# Nanobody design against a Bacteroidota antibiotic biosynthesis monooxygenase

Target monooxygenase sequence: MMRKIKIAKTGLAFPILILTVQTLVSCTKPAVQMESHQKVRLAKLIIDSTQLETYQAMLKEEIEASMRLEPGVMTLYAVAEKDNPAHITILEIYASEDAYKIHLQTPHFIKYKTGTKDMVKSLELVETIPLIPDMKIK

Starting nanobody (VHH) sequence: QVQLVESGGGLVQAGGSLRLSCVVSGSISEDTILGWYRQAPGKQRELVAAISYLGGTGYVDSVKGRFTISKDNAKKTVYLQMNSLKPEDTADYFCNLEPETTITDDVWGQGTQVTVSS

Backbone model:
């Protein structure tokens, strides 16, 4: 005698509880890795001495615009050697790598870089580590 | 290993327009500036326009409002749209790729001649 167990009634077949142990761990990951370290480097340049006055004027315009318009440019401090004024060193401090990348997109940087291209005889960029973290230029 | 190939130069009447193209073969890094320069006979080469990796632009004053630099990243192509052309725009036009981090690794195209007749 077939029982009807079709029990299949089945209503007794408990739904398979698929327990997903899905933990949301996203709250510990920084959604965007903000650059928390300043970018600090030295730019060492040798300028064509016959174009030095023109170069310095273009550098001045670029630095003044950068300092005025870009909160991410902490300093661009340019010096020339007293006995060799075509030899220029610039201490560059950016708030972050992202601030440096933004600086490269600005009209004042582009004007300077492209406009002085034929005046610069040598460029050396030296990545540096601040010896005193969070030191500020007064 | 980067190469630049210009096209689009030619002869045009004053007041006319031309579009120059510069196709870049090879990789373009985020620190590069692409530019158009020109050199008229007996003159020094001069900047015309430049564009940064993320699209920042710069122009020499004599072409502002008449020339537009742009790029298409998918085609690795830089354009110079030249409108309201004048006889003094007559020159060889050169595409240049310059990394921010060096002055010795820039790349030049062969140039394309633009002649603006009066």
């Amino acid at each position: 005698m077939m029982r009807k167990i079709k029990i299949a009634k089945t209503g007794l077949a408990f739904p398979i509880l698929i327990l997903t142990v899905q933990t949301l761990v996203s709250c510990t990951k920084p959604a965007v890795q903000m650059e928390s370290h300043q970018k600090v480097r030295l730019a060492k340049l040798i300028i064509d001495s016959t174009q030095l006055e023109t170069y310095q004027a273009m550098l001045k315009e670029e630095i003044e615009a950068s300092m005025r318009l870009e909160p991410g440019v902490m300093t661009l401090y340019a010096v020339a050697e007293k006995d060799n004024p075509a030899h220029i060193t610039i201490l560059e401090i950016y708030a972050s790598e992202d601030a440096y990348k933004i600086h490269l997109q600005t009209p004042h940087f582009i004007k300077y870089k492209t406009g002085t291209k034929d005046m610069v005889k040598s460029l050396e960029l030296v990545e540096t580590i601040p010896l005193i973290p969070d030191m500020k230029i007064k | 290993q980067v190469q630049l190939v210009e096209s689009g130069g030619g002869l045009v009447q004053a007041g006319g327009s031309l579009r120059l193209s510069c196709v870049v073969s090879g990789s373009i890094s985020e620190d590069t500036i692409l530019g158009w320069y020109r050199q008229a006979p007996g003159k020094q080469r001069e900047l015309v326009a430049a564009i940064s990796y993320l699209g920042g632009t710069g122009y020499v004053d004599s072409v502002k409002g008449r020339f537009t630099i742009s790029k298409d990243n998918a085609k690795k192509t830089v354009y110079l749209q030249m409108n309201s052309l004048k006889p003094e725009d007559t020159a060889d036009y050169f595409c240049n790729l310059e990394p921010e981090t060096t002055i010795t690794d820039d790349v030049w195209g062969q140039g394309t001649q633009v002649t603006v007749s009066s």

The site centres on a mostly helical stretch of the target, from Tyr100 to Lys117, and a neighbouring strand, from Lys121 to Leu125. It mixes hydrophobic side chains with polar ones, including several lysines.

All structures and binding effects here are model predictions, and experiments might show something different. Each variant is compared with the parent sequence, meaning the best design so far. Numbering is sequential along each chain, and residues belong to the binder unless marked as the target's.

## 1. L54T + N96E

Leu54 in CDR2 rests against target Gln105 and makes a backbone hydrogen bond to it, while Asn96 in CDR3 grazes target Lys117. The predicted affinity conferred by L54T + N96E trails that of the parent sequence by a wide margin. The variant cannot be placed reliably on the target, so its contacts offer no explanation, and both changes are dropped.

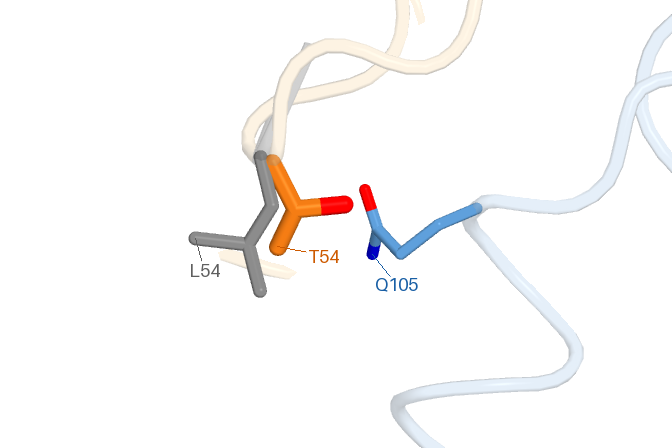
L54T beside target Gln105, with the variant laid onto the parent's pose and the old side chain in gray, the new in orange and the target in blue. Each close-up shows one of several predicted models, with close polar atoms joined by dashes; some don't hold up in repeat predictions, and the text doesn't count them.

## 2. T102D

Thr102 in CDR3 brushes target Lys113 and Leu123. T102D is predicted to make the binder neither tighter nor looser, and is not kept. The aspartate finds no lasting partner, which suggests that this side chain contributes little.

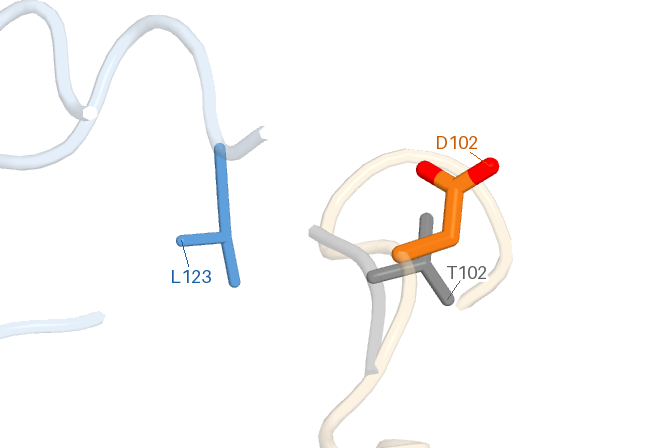
T102D near target Leu123.

## 3. S52G

Ser52 in CDR2 hydrogen-bonds to target Gln105 and lies against it and target Ile110. The computed call on S52G is no difference, so serine stays. Glycine keeps only faint contact, but the backbones of Gly55 and Gly56 now bond to target Gln105, possibly making up for the lost hydroxyl.

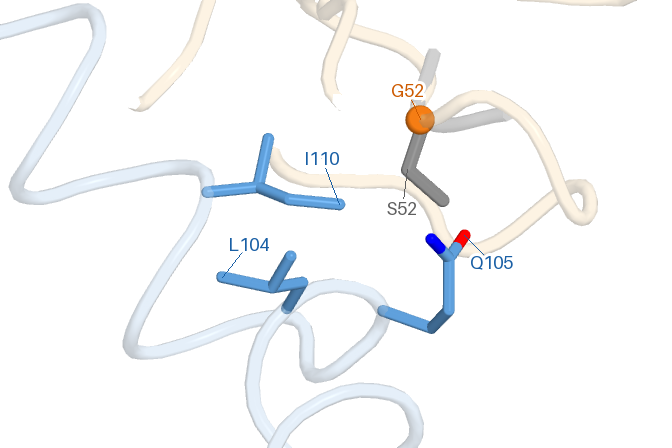
S52G with target Leu104, Gln105 and Ile110.

## 4. G56S + N96T

Gly56 lightly touches target Gln105 and Ile110, and Asn96 just reaches target Lys117. With G56S + N96T in place, predicted binding falls, and the parent sequence stands. No dependable pose emerges, and either change could be responsible.

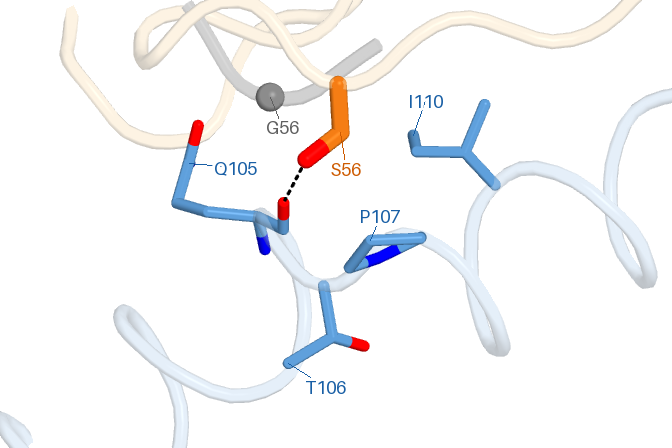
G56S near target Gln105, Pro107 and Ile110.

## 5. E30Q + N96E

Glu30 in CDR1 forms a salt bridge with target Lys101, and Asn96 skims target Lys117. After E30Q + N96E, the binder is expected to lose affinity, so the pair is discarded. The pose is again uncertain. Every variant altering Asn96 has fared worse, which casts suspicion on that position, though each carries a second change.

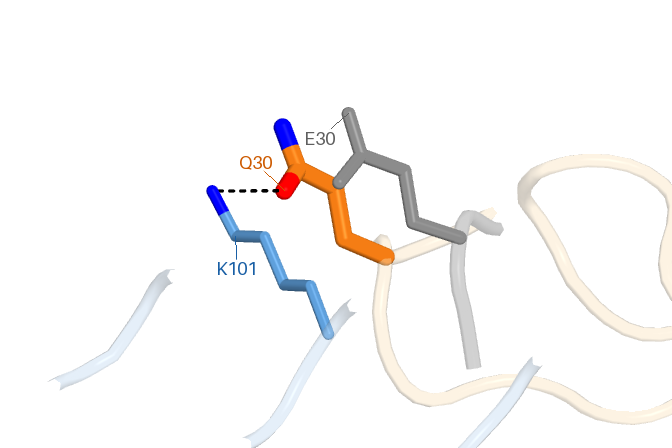
E30Q beside target Lys101.

## 6. G58Y + E98Q

Gly58 in CDR2 has only slight contact with target Ile110. Glu98 in CDR3 lies along target Lys113 and Lys117 and forms salt bridges with both. There is reason to expect that G58Y + E98Q makes binding much stronger, and this variant becomes the parent sequence.

Tyr58 covers target Ile110 and Lys111, and Ile33 also settles against that isoleucine. Gln98 still lies along its lysines but trades the salt bridges for a hydrogen bond to the backbone of target Lys113. The ring plausibly buries surface that glycine leaves open, while the amide can donate a hydrogen bond, as a carboxylate cannot. Their separate contributions are unknown.

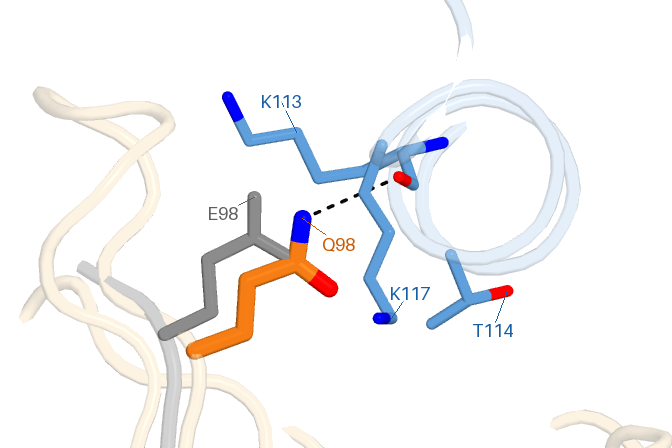
E98Q with target Lys113, Thr114 and Lys117.

## 7. E100V

Glu100 in CDR3 makes a salt bridge to target Arg41, a hydrogen bond to target Tyr100 and a backbone hydrogen bond to target Lys113. It also leans on target Leu104 and Phe109. The predicted affinity conferred by E100V exceeds that of the parent sequence, and the change is carried forward.

Valine gives up the side chain's polar bonds, keeps the other contacts and fits against target Lys113. A small hydrophobic group probably suits this leucine and phenylalanine patch better than a charge, which must shed water to sit there.

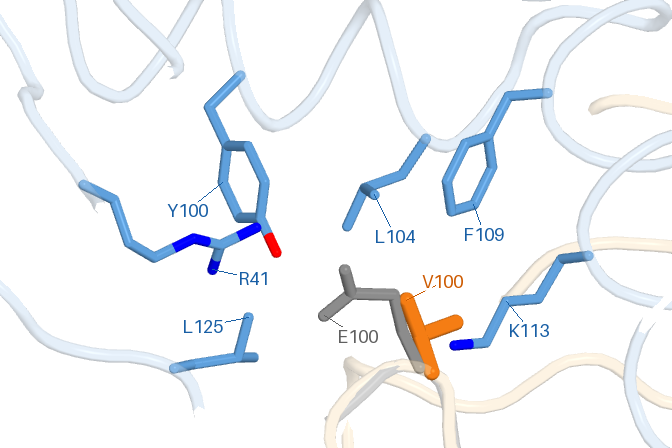
E100V among target Arg41, Tyr100, Leu104, Phe109 and Lys113.

## 8. Y58K + V100L

In the parent sequence, Tyr58 spans target Pro107, Ile110 and Lys111, and Val100 sits against target Leu104, Phe109 and Lys113. Y58K + V100L is predicted to make a far looser binder and is dropped.

Lys58 loses target Pro107, and Ser52 comes away from target Ile110, whereas Leu100 keeps valine's partners. Replacing a ring with a positive charge beside target Lys111 is a plausible cause, but crowding by leucine cannot be excluded.

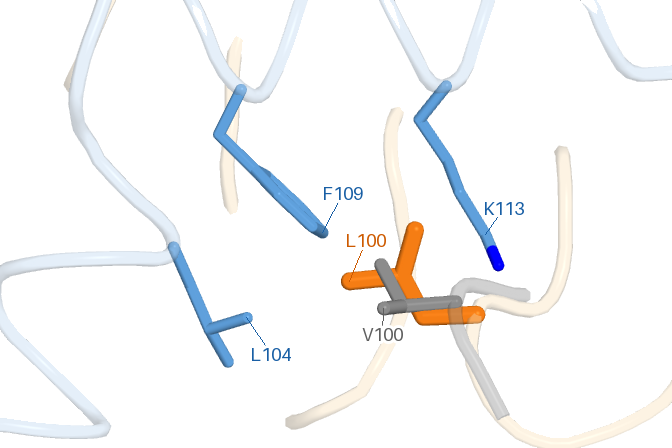
V100L with target Leu104, Phe109 and Lys113.

## 9. G55F + I103M

Gly55 grazes target Gln105, and Ile103 in CDR3 runs along target Val120 to Leu123. For G55F + I103M, the modelled call is no difference, and neither is retained. Phe55 hardly engages the target, and Met103 keeps isoleucine's partners except target Lys121. The added ring seems to find nothing useful to cover.

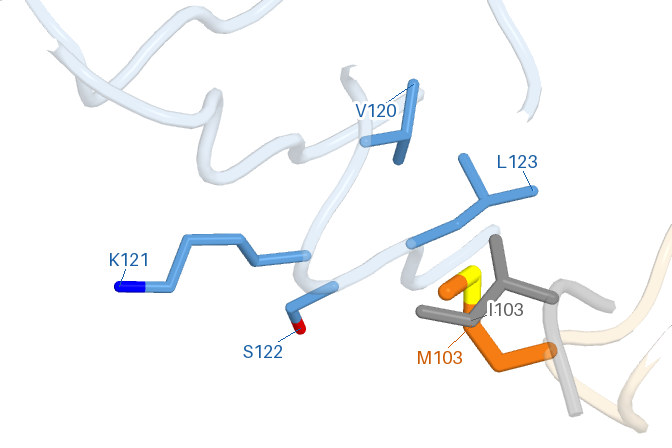
I103M along target Val120, Lys121, Ser122 and Leu123.

## 10. S52A + Y53D

Ser52 hydrogen-bonds to target Gln105 and contacts target Ile110, while Tyr53 only brushes that glutamine. With S52A + Y53D in place, predicted binding rises, giving a new parent sequence.

Ala52 stays against both target residues, the Gly55 and Gly56 backbones bond to target Gln105, and Asp31 reaches target Leu104. S52G gives the same backbone bonds without a gain, so alanine may help by allowing them while preserving close contact. Asp53 remains peripheral, but its charge could suit this lysine-rich site, and the credit cannot be divided.

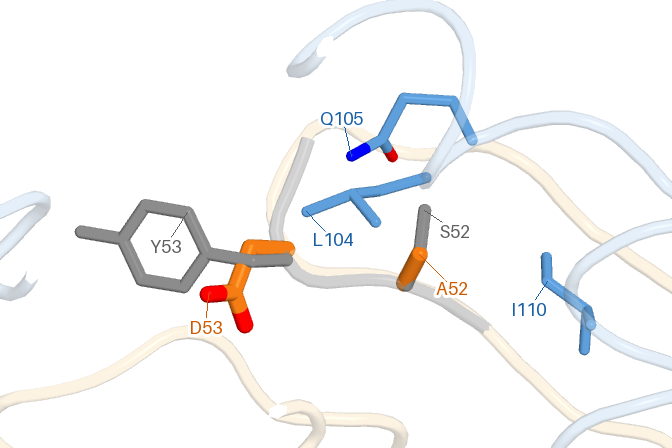
S52A + Y53D near target Leu104, Gln105 and Ile110, with the old binder laid onto the new pose.

## 11. S29L + D106N

Ser29 in CDR1 has no stable partner on the target, and Asp106 in CDR3 forms a salt bridge with target Lys117. After S29L + D106N, the binder is expected to match the parent sequence in affinity, and the pair is not adopted. The salt bridge disappears and the pose shifts. Framework residues may compensate, as Tyr37 now hydrogen-bonds to target Lys117 and Leu47 meets target Thr114.

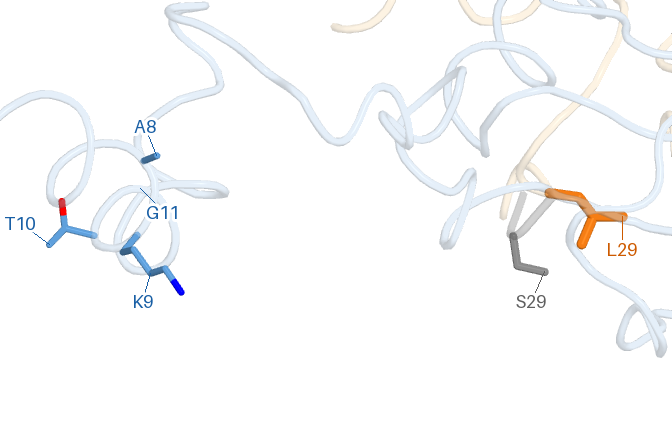
S29L with target Ala8 to Gly11.

## 12. S29P + D105F

Ser29 makes no lasting contact, and Asp105 in CDR3 just reaches target Met2. S29P + D105F is predicted to leave the binder neither tighter nor looser, so the parent sequence stays. Neither new residue holds on to the target. Elsewhere, Glu30 gains a salt bridge to target Lys101 while Gln98 loses packing against target Lys113, and these effects may cancel.

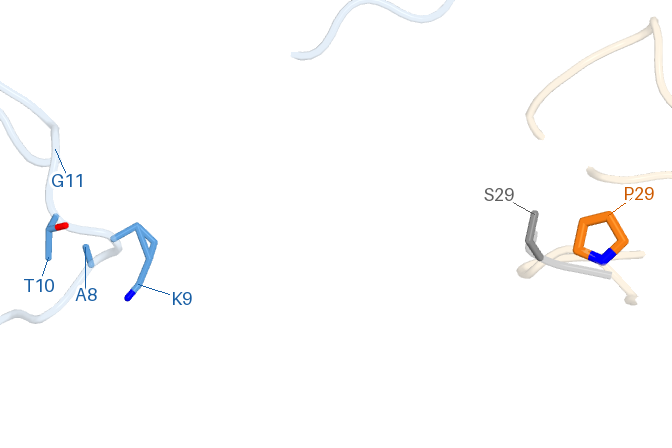
S29P with target Ala8 to Gly11.

## 13. I103P + T104N

Ile103 lies along target Val120 to Leu123, whereas Thr104 has no consistent contact. The computed affinity conferred by I103P + T104N about equals that of the parent sequence, which is retained. In a shifted pose, Pro103 keeps only target Leu123, and Asn104 skims target Lys117 and Val120 to Ser122. This edge of the site appears to accept more than one arrangement.

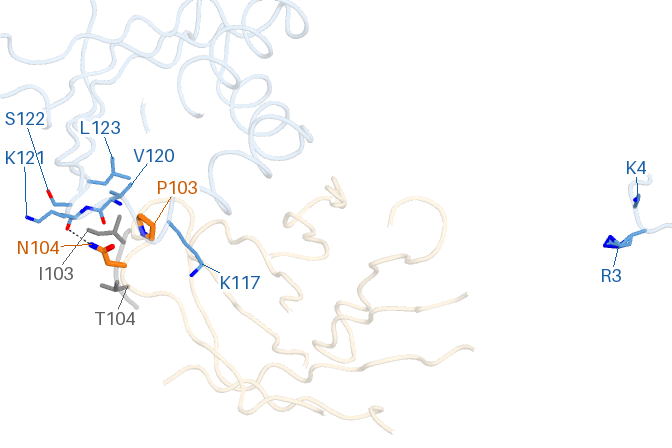
I103P + T104N near target Lys117 and Val120 to Leu123.

## 14. I28L + G56N

Ile28 in CDR1 has no regular contact with the target, and the Gly56 backbone bonds to target Gln105. I28L + G56N is predicted to make a much looser binder and is discarded.

Leu28 stays unengaged, while Asn56 presses on target Gln105 and bonds to its backbone. The pose shifts, and despite new contacts elsewhere, Gly55 loses its bond to target Gln105 and Tyr58 leaves target Pro107. A side chain at position 56 may disturb the fit of CDR2.

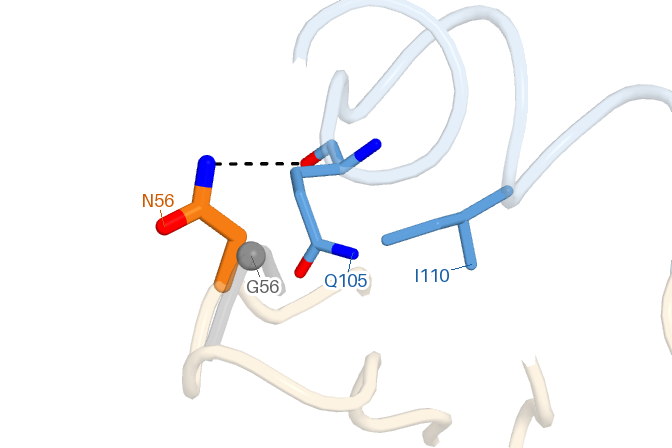
G56N beside target Gln105 and Ile110.

## 15. I28L

Ile28, which lacks a stable target partner, is now changed alone. The predicted call on I28L is no difference, and it is not kept. Leucine makes no lasting contact either. This points to G56N as the source of the loss in variant 14 and, together with variant 4, suggests that the loop needs glycine's small size or backbone freedom there.

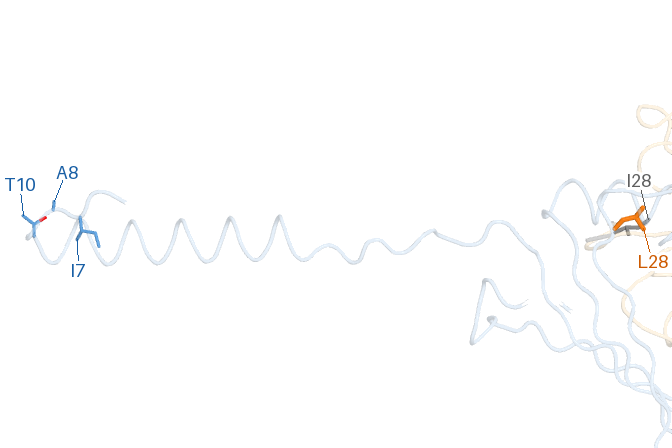
I28L with target Ile7, Ala8 and Thr10.

## 16. D53L + D106A

Asp53 grazes target Gln105, and Asp106 pairs with target Lys117. With D53L + D106A in place, modelled binding falls, so both aspartates stay.

Leu53 remains peripheral, the salt bridge is gone, and Gln98 loses its hold on target Lys113. Variant 11 gives up the same bridge at no net cost, so the disturbance of Gln98, or the removal of two negative charges near target lysines, may matter more.

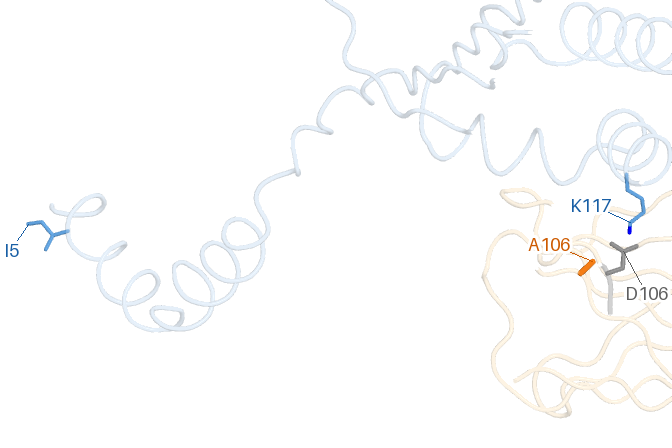
D106A with target Ile5 and Lys117.

## 17. S29L + A50Q

Ser29 has no firm contact, and Ala50 in CDR2 lightly touches target Ile110 and Thr114. After S29L + A50Q, the binder is expected to show a loss in affinity, and the pair is dropped.

Gln50 presses on both target residues and hydrogen-bonds to the threonine, but the pose shifts. Tyr37 loses packing against target Lys117, as does Ile103 against target Lys121 and Leu123. Since Leu29 stays unengaged and is tolerated in variant 11, the likelier cause is glutamine's bulk displacing the binder.

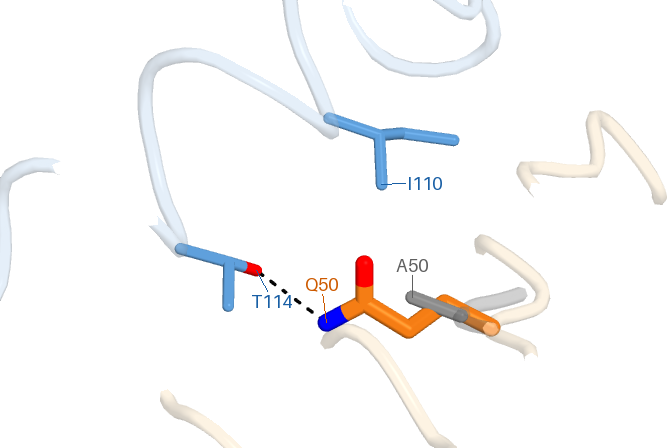
A50Q beside target Ile110 and Thr114.

## 18. S29H + G55S

Ser29 lacks a regular partner, and Gly55 bonds through its backbone to target Gln105. There is reason to expect that S29H + G55S makes binding neither stronger nor weaker, and the parent sequence stands. His29 finds no lasting contact, and Ser55 preserves the backbone bond, which apparently does not require glycine.

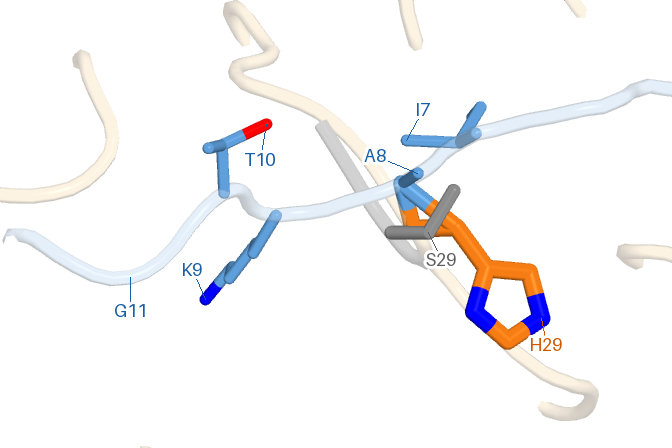
S29H with target Ile7 to Gly11.

## The best design

Variant 10 is the best overall. It carries S52A + Y53D + G58Y + E98Q + E100V and is predicted to bind far better than the starting nanobody, through a confidently modelled interface.

Final sequence: QVQLVESGGGLVQAGGSLRLSCVVSGSISEDTILGWYRQAPGKQRELVAAIADLGGTYYVDSVKGRFTISKDNAKKTVYLQMNSLKPEDTADYFCNLQPVTTITDDVWGQGTQVTVSS

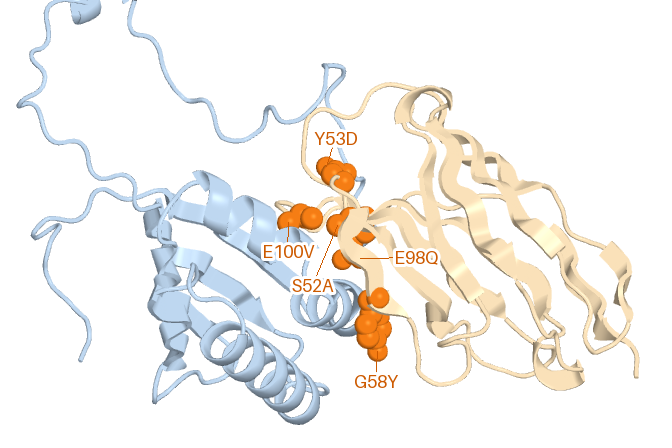
The whole final complex, with the target in pale blue, the binder in pale orange and side chains that differ from the start as orange spheres.

## What this target wants from a binder

In CDR2, the predictions favor a compact loop that offers the backbones of residues 54 to 56 to target Gln105. Small side chains suit positions 50 and 52, and tyrosine at 58 covers target Pro107, Ile110 and Lys111.

In CDR3, they favor a neutral amide at 98, against target Lys113 and Lys117, and a small hydrophobic residue at 100, against target Leu104 and Phe109, even at the cost of salt bridges. Ile103 on the target strand and Asp106 at target Lys117 appear more replaceable, and the changes tried at 28, 29, 55, 102 and 105 bring no predicted gain.

The predictions argue against a side chain at 56 and probably against bulk at 50. On the weaker evidence of paired changes, they also discourage replacing Leu54 or Asn96, combining Lys58 with Leu100, and removing Asp53 and Asp106 together.